# Changes to a minibinder against ribosomal protein uL6

The target was large ribosomal subunit protein uL6 from Bacillota.

Target sequence: MSRIGFKPVVLPEGVSVEIGESVVTVKGPKGELSVAYPSTVSVEVKDGKELVCHRKDEEIRTLEMHGTVRANIANAVKGVHEGFVKELEISGIGYRCEMRGTSLVLHVGFSHEVVVAPLDGVKITAKDETHIAVEGIDKQKVGQTAALIHDTKRPEPYGGKGIKYKGEVIIRKEGKRAAATSKK

Starting binder: DEERERLLAKREELVDRAAAALREYGIDEAEVEANQRELRYYARISAERGDNESLVDQAMATLNFVANLPALSAEQKARLVATLSEIFERMLQ

Predicted complex (target, then binder):
């Protein structure tokens, strides 16, 4: 019981893992990412198809670390295989975006333009003047880059002007502050 | 009480030890200081609340930051991750 981990991470075709000391390297068609694991967690590959994380003991701190390691590996597998995409939409008359090199330029009602550079390994694409795609293999970096764009001009509750995530429902009465998502 | 004070003092020392380990590997001082601030904050809050979830999350983020540093060799990454992991395990005791 205590040495049985969470559900295994399925390794899709084209994804391989190299288990080193304290670091697992996940390789796939879109690139590679490394995931750290502490000494209280061990990692193995079964039959070349599944990755299993085991915990050393039943301590709450070990259980939390084990779950985080497993989640990080699952995200790395998906990232190097399929990638992560966040899409954003700009609403408002005169609001628009364009690419300047690898950076996104936003014109969203300020007296100045706003330039957003992607984090390492992340690509921003202005699909047109009002549609933005943020892509990469690292889920956290994609999310952080998308958040920088989104927080430039959050949607207004009454007029709907601003930058929203695709499929985001605009809360009509109160704005929500960006959570410190990098801290959780 | 005295137990909580002892825990906080131990965690402050271990946070400083983690920062020193990062500096030893030549990691940018701004990154080291930011990480040290985050670890110190969550070490204190979790001791006050009796819940280590956010501290574990920050510890794991630090380990993954190291694991993906382009300037370090695979051997250096493994060694630094192992050193930091030991520090974080002591912090969570």
């Amino acid at each position: 019981m205590s040495r049985i981990g969470f559900k295994p991470v399925v390794l899709p075709e084209g994804v391989s893992v190299e288990i080193g000391e304290s670091v697992v390297t996940v390789k796939g068609p879109k690139g590679e990412l490394s995931v750290a694991y502490p000494s209280t967690v061990s990692v193995e590959v079964k039959d070349g198809k599944e990755l299993v994380c085991h915990r050393k003991d039943e301590e709450i701190r070990t259980l939390e670390m084990h779950g985080t390691v497993r989640a990080n590996i699952a995200n790395a597998v998906k990232g190097v295989h399929e990638g992560f995409v966040k899409e954003l939409e700009i609403s408002g008359i005169g609001y628009r975006c364009e690419m300047r090199g690898t950076s996104l330029v936003l014109h969203v009602g300020f007296s100045h333009e706003v330039v957003v550079a992607p984090l390492d390994g992340v690509k921003i694409t202005a699909k047109d003047e009002t549609h933005i795609a943020v892509e990469g293999i690292d889920k956290q970096k994609v999310g952080q880059t998308a958040a920088l764009i989104h927080d430039t001009k959050r949607p207004e509750p009454y007029g709907g002007k601003g930058i929203k995530y695709k499929g985001e429902v605009i809360i009509r009465k109160e704005g929500k502050r960006a959570a410190a998502t990098s801290k959780k | 009480d005295e137990e909580r004070e002892r825990l906080l003092a131990k965690r402050e020392e271990l946070v400083d030890r983690a920062a020193a380990a990062l500096r030893e590997y030549g990691i940018d001082e701004a990154e080291v200081e930011a990480n040290q601030r985050e670890l110190r904050y969550y070490a204190r809050i979790s001791a006050e609340r009796g819940d280590n979830e956010s501290l574990v999350d920050q510890a794991m983020a630090t380990l993954n930051f190291v694991a993906n540093l382009p300037a370090l060799s695979a051997e250096q990454k493994a060694r630094l991750v192992a050193t930091l992991s030991e520090i974080f395990e002591r912090m969570l005791q």

All structures, and all gains, losses and neutral effects on binding, were computed rather than measured.

## Step 1: M60W, L63Y, V81L and E89S

In binder helix 3, M60 lay against target T68 and L63 grazed target A36. In helix 4, V81 rested on target S22 and A36, and E89 skirted the target's P38 loop and R61.

The variant was predicted to bind far less strongly than the starting design, which remained the template. It could not be placed reliably. Three larger side chains may have crowded the interface, although none was tested alone.

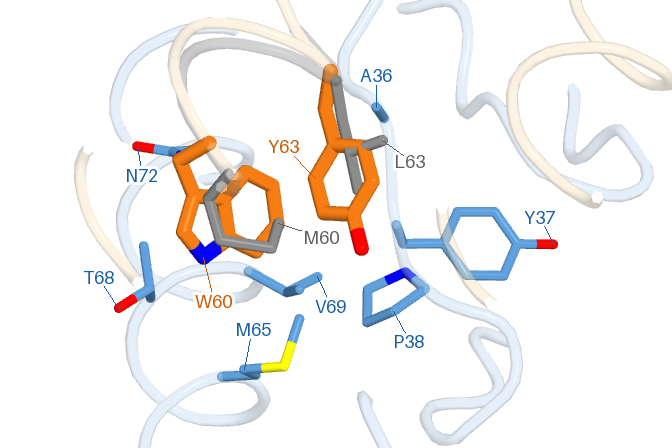
M60W and L63Y near target A36, P38 and T68, with old side chains in gray, new ones in orange and target residues in blue. Throughout, dashed lines are the polar contacts of just the one model drawn; the text goes by what most predictions agree on, which may be fewer bonds.

## Step 2: A82Q

A82, in binder helix 4, only brushed target S22. Modelled binding moved upward with glutamine there, and the variant became the template. Q82 touched S22 just as lightly, so the contacts did not explain the gain.

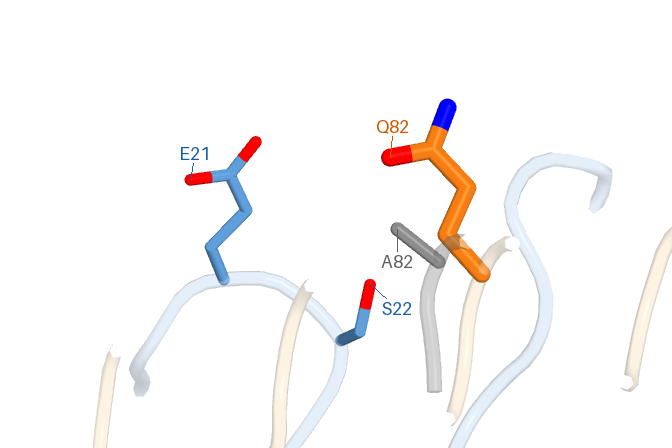
A82Q beside target E21 and S22.

## Step 3: A67G

The methyl group of A67, in binder helix 3, sat against the target strand residues V23, S34 and A36. With A67G in place, the binder was predicted to fall far short of the template, and no dependable pose emerged. Glycine removes that methyl group and tends to destabilize helices, and either effect could have been responsible.

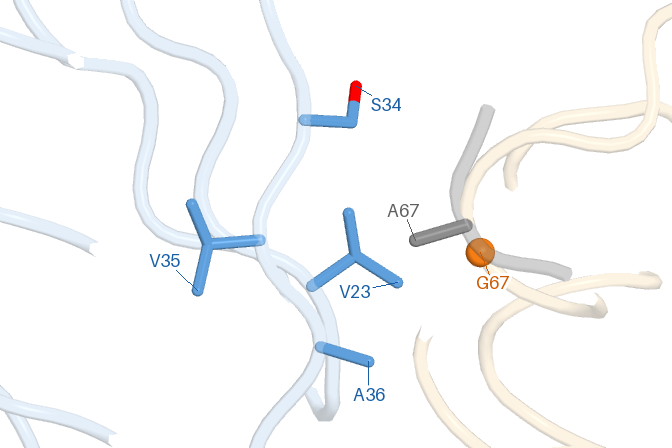
A67G facing target V23, S34, V35 and A36.

## Step 4: R37Q, N52D, N68Q and V81A

Binder R37 had no stable target contact, and N52 grazed target E64. N68 hydrogen-bonded to the backbone of target S34, while V81 rested on target S22 and A36.

These changes gave a much weaker predicted binder with an uncertain pose, and were discarded. A longer amide at 68 may have overshot S34, alanine at 81 offered less packing surface, and D52 may have been repelled by target E64.

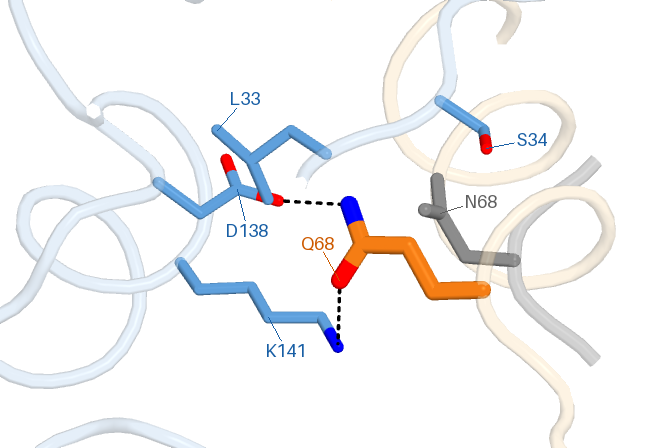
N68Q near target L33, S34 and K141.

## Step 5: R37Q, K77L, S85I and E89Y

Binder R37 lacked a lasting target contact. In helix 4, K77 brushed target V23, S85 lay on target P38, and E89 hydrogen-bonded to target T40.

The computed effect was a large decrease in binding, so the template stood. No trustworthy complex was obtained. Bulky residues at 85 and 89 may have fitted poorly against the target's P38 loop.

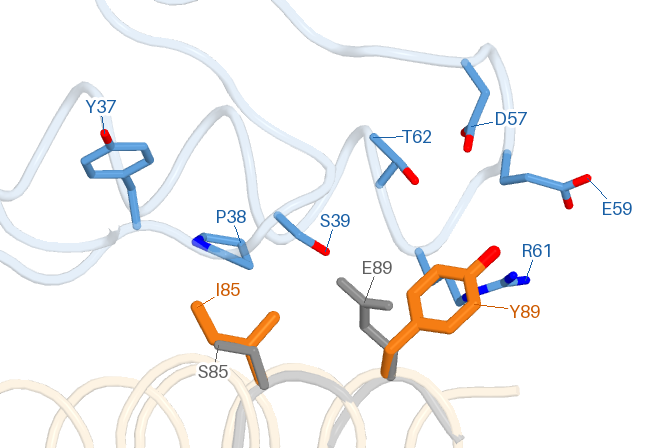
S85I and E89Y near target P38, S39 and R61, with the variant laid onto the earlier design's pose.

## Step 6: Y42D

Y42, in binder helix 2, made only glancing contact with target K183. The aspartate variant was predicted to bind far less strongly than the template and was dropped.

D42 held no steady contact, and binder L92 lost its packing on target M65. These small differences hardly explained the decline. Aspartate, a poor helix former, may have unsettled helix 2.

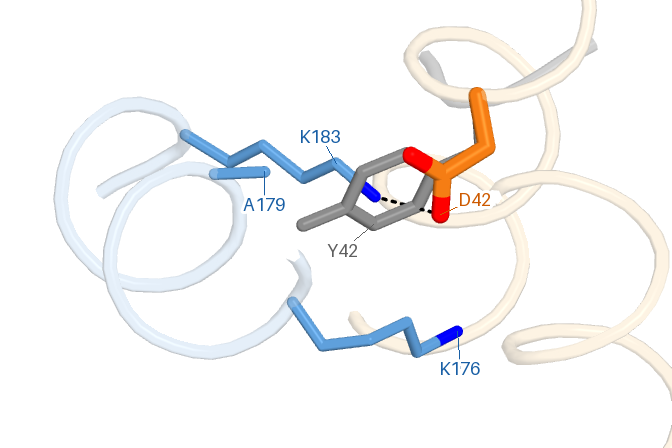
Y42D near target K176, A179 and K183.

## Step 7: I45R and E89D

I45, in binder helix 2, had no regular target partner, while E89 hydrogen-bonded to target T40. In the model, binding rose after the two changes, and both entered the template.

D89 packed against target R61 and formed a salt bridge with it, whereas R45 found no stable partner. Binder M60 gained target P38, and L92 lost target M65. The charge pair was a plausible source of the gain, but D89 was not tested alone.

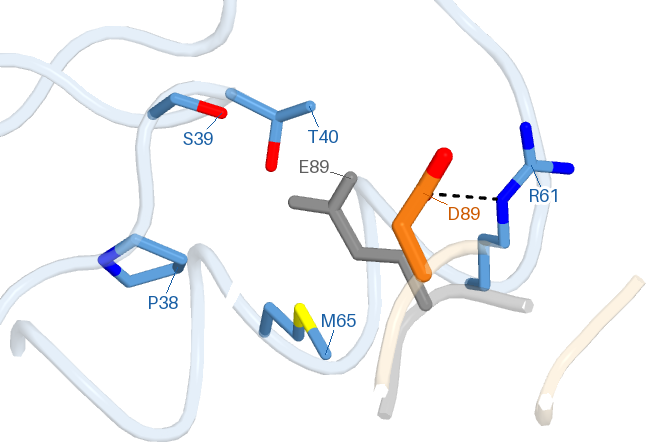
E89D among target P38, T40, R61 and M65.

## Step 8: L63V

L63, in binder helix 3, lightly touched target A36 and P38. With valine there, the binder was expected to underperform the template by a wide margin, and the change was rejected. Its pose was unresolved. Because leucine made so little target contact, it may have mattered by supporting the binder's fold, which the shorter, β-branched valine would do less well.

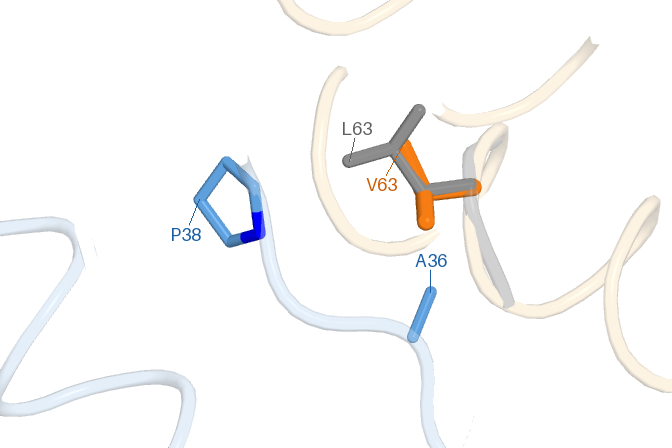
L63V near target A36 and P38, with the variant laid onto the earlier design's pose.

## Step 9: Y41Q, N52R, A61F and F65Q

Binder Y41 in helix 2, and A61 and F65 in helix 3, had no persistent target contacts. N52 only grazed target E64. The four changes yielded a stronger predicted binder, which became the template.

R52 formed a salt bridge with target E64. Along the target's Q140–D151 helix, F61 packed on Q140, Q65 hydrogen-bonded to K141, and the backbone of Q41 hydrogen-bonded to Q144. Binder R45 now paired with target D151, and binder E38 reached target L119 and the D120 backbone. Binder M60 and A67 lost target P38 and A36, respectively. The broader interface probably accounted for the gain, though no single change could be credited.

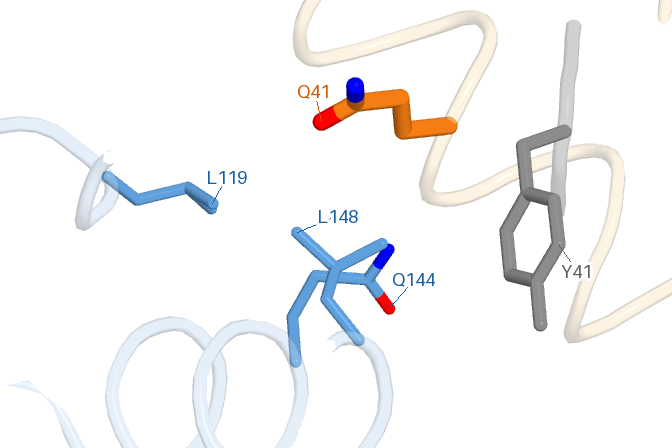
Y41Q near target L119, Q144 and L148, with the old binder laid onto the new pose.

## Step 10: E12R

E12, in binder helix 1, lay away from the target. Predicted binding was essentially unchanged by E12R, and the template was retained. R12 made no contact either, although binder R45 picked up packing on target Q144. This position was probably too remote for its charge to matter.

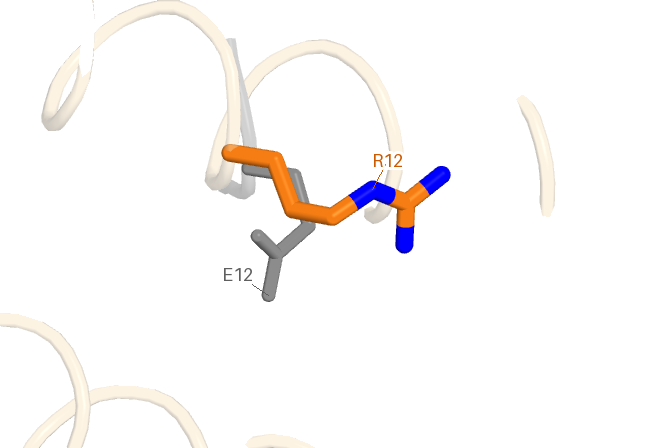
E12R, with no target residue close enough to be drawn.

## Step 11: L22Y, A59I, T62V and D89E

Binder L22 in helix 1, and A59 and T62 in helix 3, had no steady target contacts. D89 held the salt bridge to target R61. The variant was predicted to bind more strongly than the template and replaced it.

Y22 and V62 stayed off the target, I59 brushed target M65, and E89 gave up the salt bridge for light contacts. Binder M60 gained target V69 and A67 regained target A36, while Q65 lost its bond to target K141. Better seating of helix 3 may have outweighed the lost polar contacts.

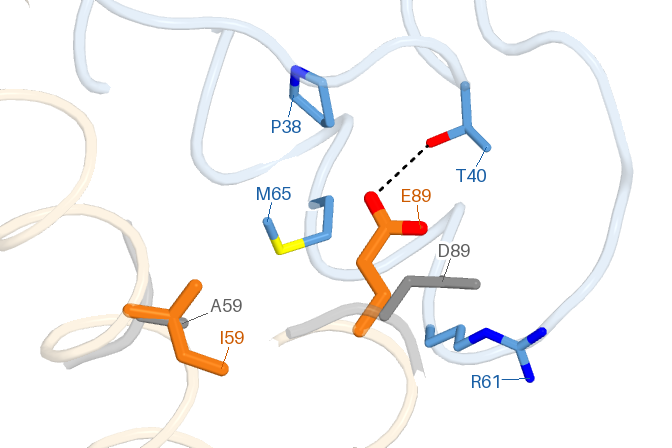
D89E and A59I near target P38, T40, R61 and M65.

## Step 12: N35H, R45I, R52N and I59A

Binder R45 hydrogen-bonded to target Q144 and packed on Q144 and A147, and R52 was paired with target E64. I59 grazed target M65, and N35 had no stable contact. Modelled binding moved sharply downward, and the changes were discarded.

H35, I45 and A59 held no target contacts, and N52 merely brushed E64. Binder E38 also lost target L119 and D120, and the salt bridge it had by then with target K141. Removing both long arginines probably loosened the interface.

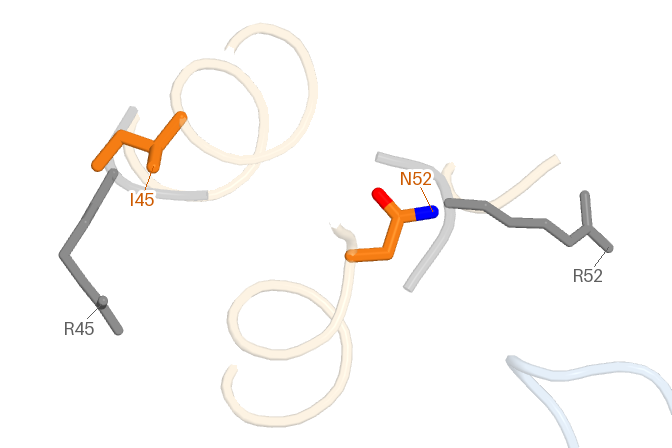
R45I and R52N, with the old binder laid onto the new pose and no target residue close enough to be drawn.

## Step 13: Q41N, A67L, A78Q and L92Y

The backbone of binder Q41 bonded to target Q144, and A67 sat on target V23, S34 and A36. In helix 4, A78 lay on target E21, and L92 on target R61 and M65. With these changes, the binder was predicted to trail far behind the template, which was kept.

The pose shifted. L67 added target V35, Q78 moved to target V23, and Y92 packed on target R61 and bonded to it through its backbone. Helix 3 gained packing on target M65 and P38, but binder N41 and E38 had lost their hold on the target. Larger side chains may have levered helix 2 away.

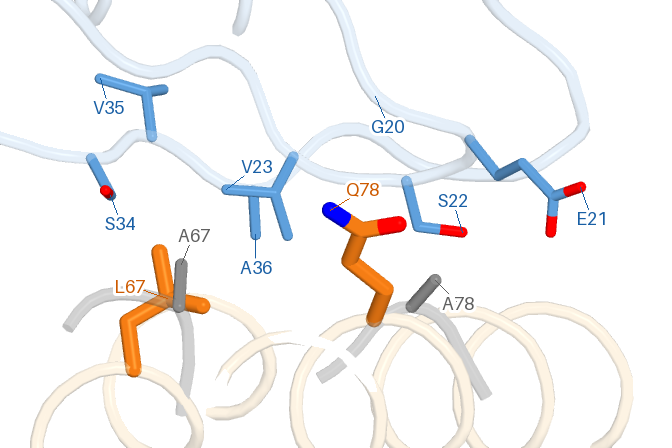
A67L and A78Q against target E21, V23, S34, V35 and A36.

## Step 14: E38K

E38, in binder helix 2, packed on target L119, hydrogen-bonded to the target's D120 backbone and formed a salt bridge with target K141. Reversing its charge produced a much weaker predicted binder, which was not carried forward.

K38 kept L119 and paired with D120, and binder R45 and R49 gained target L148 and D151, respectively. However, binder Q41 lost target Q144, R45 lost target A147, and R52 lost its packing on target E64. Lysine can neither accept a hydrogen bond through its side chain nor pair with K141, and the new salt bridges apparently did not compensate.

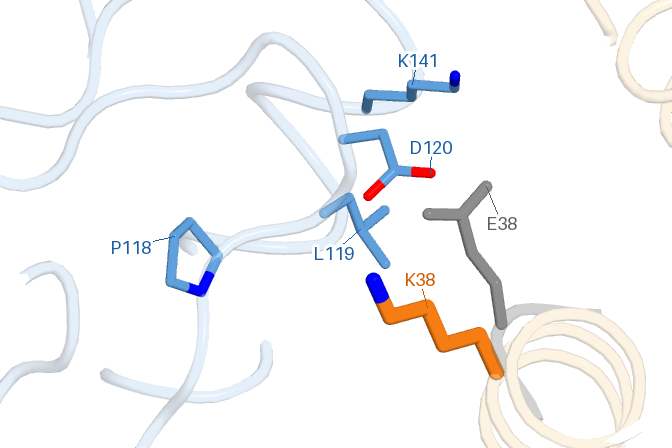
E38K beside target L119, D120 and K141.

## Step 15: E38N

A shorter, neutral amide replaced the same binder glutamate, the partner of target L119, D120 and K141. The computed effect was a decrease in binding, so E38 stayed.

N38 retained only the L119 packing, and binder Q41 lost its bond to target Q144, although I59 and Q82 gained contacts with target M65 and S22, respectively. The milder penalty than with lysine suggested that losing the negative charge cost less than reversing it.

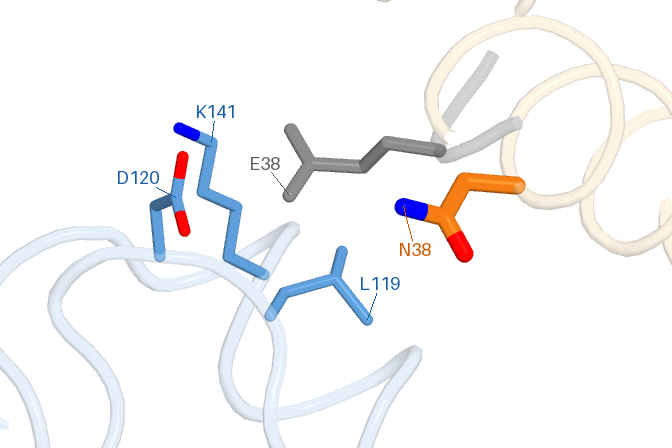
E38N beside target L119, D120 and K141.

## Step 16: E38N, D51T, E53R and Q58H

The change at binder E38 was combined with three others, at D51 in a loop and at E53 and Q58 in helix 3, none of which had steady target contacts. This variant was predicted to bind far less strongly than the template and was set aside.

N38 again kept only target L119, and binder Q41 lost target Q144. R53 grazed target T68, while T51 and H58 made no contact. The contacts did not explain the steeper fall than with E38N alone.

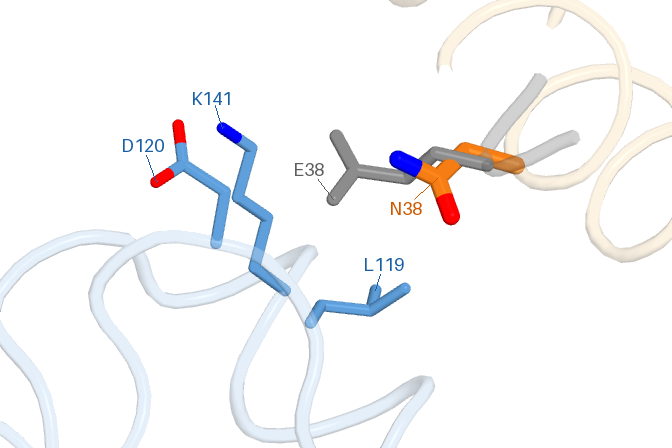
E38N in the combined variant, near target L119, D120 and K141.

## Step 17: R45I, L63D, A67N and A78Y

Binder R45 engaged target Q144 and A147, L63 brushed target A36, A67 sat on the target strands, and A78 lay on target E21. Modelled binding fell steeply, leaving the template unchanged.

The binder had no reliable pose. A charge at 63 and a larger polar group at 67 may have disrupted two positions already shown to be sensitive, but the four effects could not be separated.

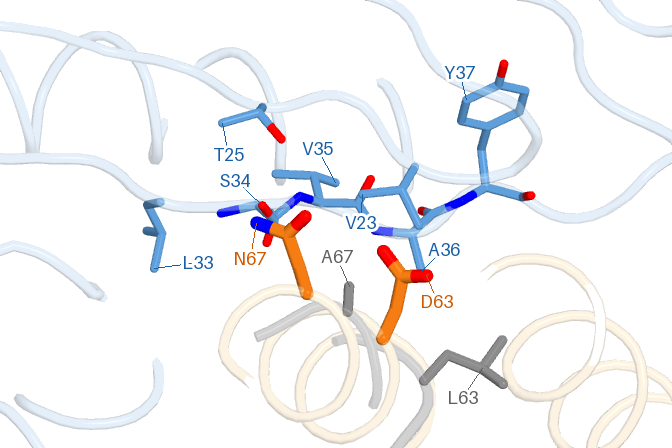
A67N and L63D near target V23, S34 and A36, with the variant laid onto the earlier design's pose.

## Step 18: E38R, R45L, F61Y and S85T

Binder E38 held target L119, D120 and K141, and R45 held target Q144 and A147. F61 packed on target Q140 and K141, and S85 on target P38. With these changes, the binder was expected to fall well below the template, and they were rejected.

R38 only grazed target Q144, L45 made no stable contact, Y61 kept just Q140, and T85 stayed on P38. Binder Q41 and Y42 lost target Q144 and M60 lost target V69, while E89 gained target R61 and M65. The release of helix 2 was the likeliest cause.

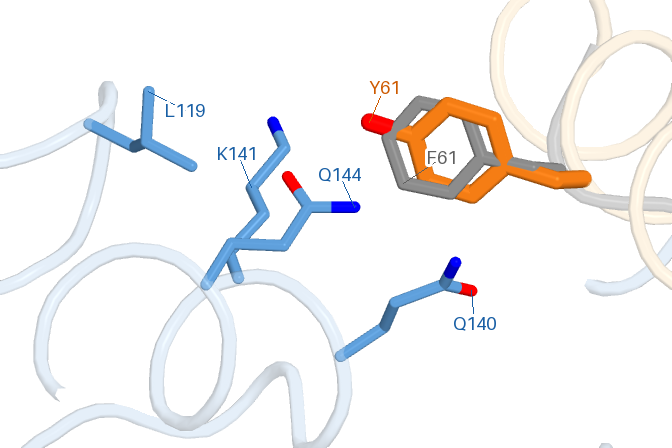
F61Y near target L119, Q140, K141 and Q144.

## The best design

The template from step 11 was the best design, predicted to bind far more strongly than the starting binder and with a confidently modelled interface. It carried L22Y, Y41Q, I45R, N52R, A59I, A61F, T62V, F65Q and A82Q, with position 89 back at glutamate.

Final binder: DEERERLLAKREELVDRAAAAYREYGIDEAEVEANQRELRQYARRSAERGDRESLVDQIMFVLNQVANLPALSAEQKARLVQTLSEIFERMLQ

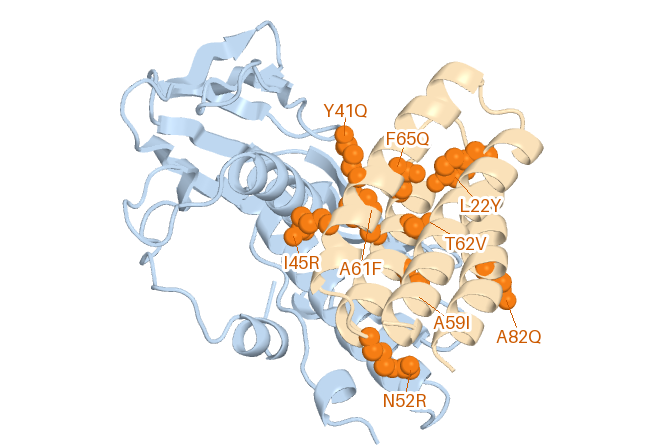
The final complex, with the target in pale blue, the binder in pale orange and side chains that differ from the start as orange spheres.

## What the predictions favored against uL6

In binder helix 2, the predictions favored glutamate at 38, able to pair with target K141 and bond to the D120 backbone. Q41, Y42 and R45 gathered around target Q144. Binder E48 paired with target R154, although it also lay near the like-charged D151.

In helix 3, the favored design placed arginine at 52 against target E64, and hydrophobic V56, M60 and F61 against the target's helices. Short amides at 64 and 68 bonded to the backbone of target A36 and S34, with alanine at 67 fitted against the same strand. In helix 4, compact A78, V81 and S85 met the target's loops, and L92 covered target R61 and M65. A salt bridge from position 89 appeared dispensable.

Single changes argued against a neutral or positive residue at 38, aspartate at 42, valine at 63 and glycine at 67. Combined changes suggested, less firmly, avoiding aliphatic residues at 45 and added bulk at 67 and 78. New contacts in one area did not raise predicted binding when helix 2 lost its hold.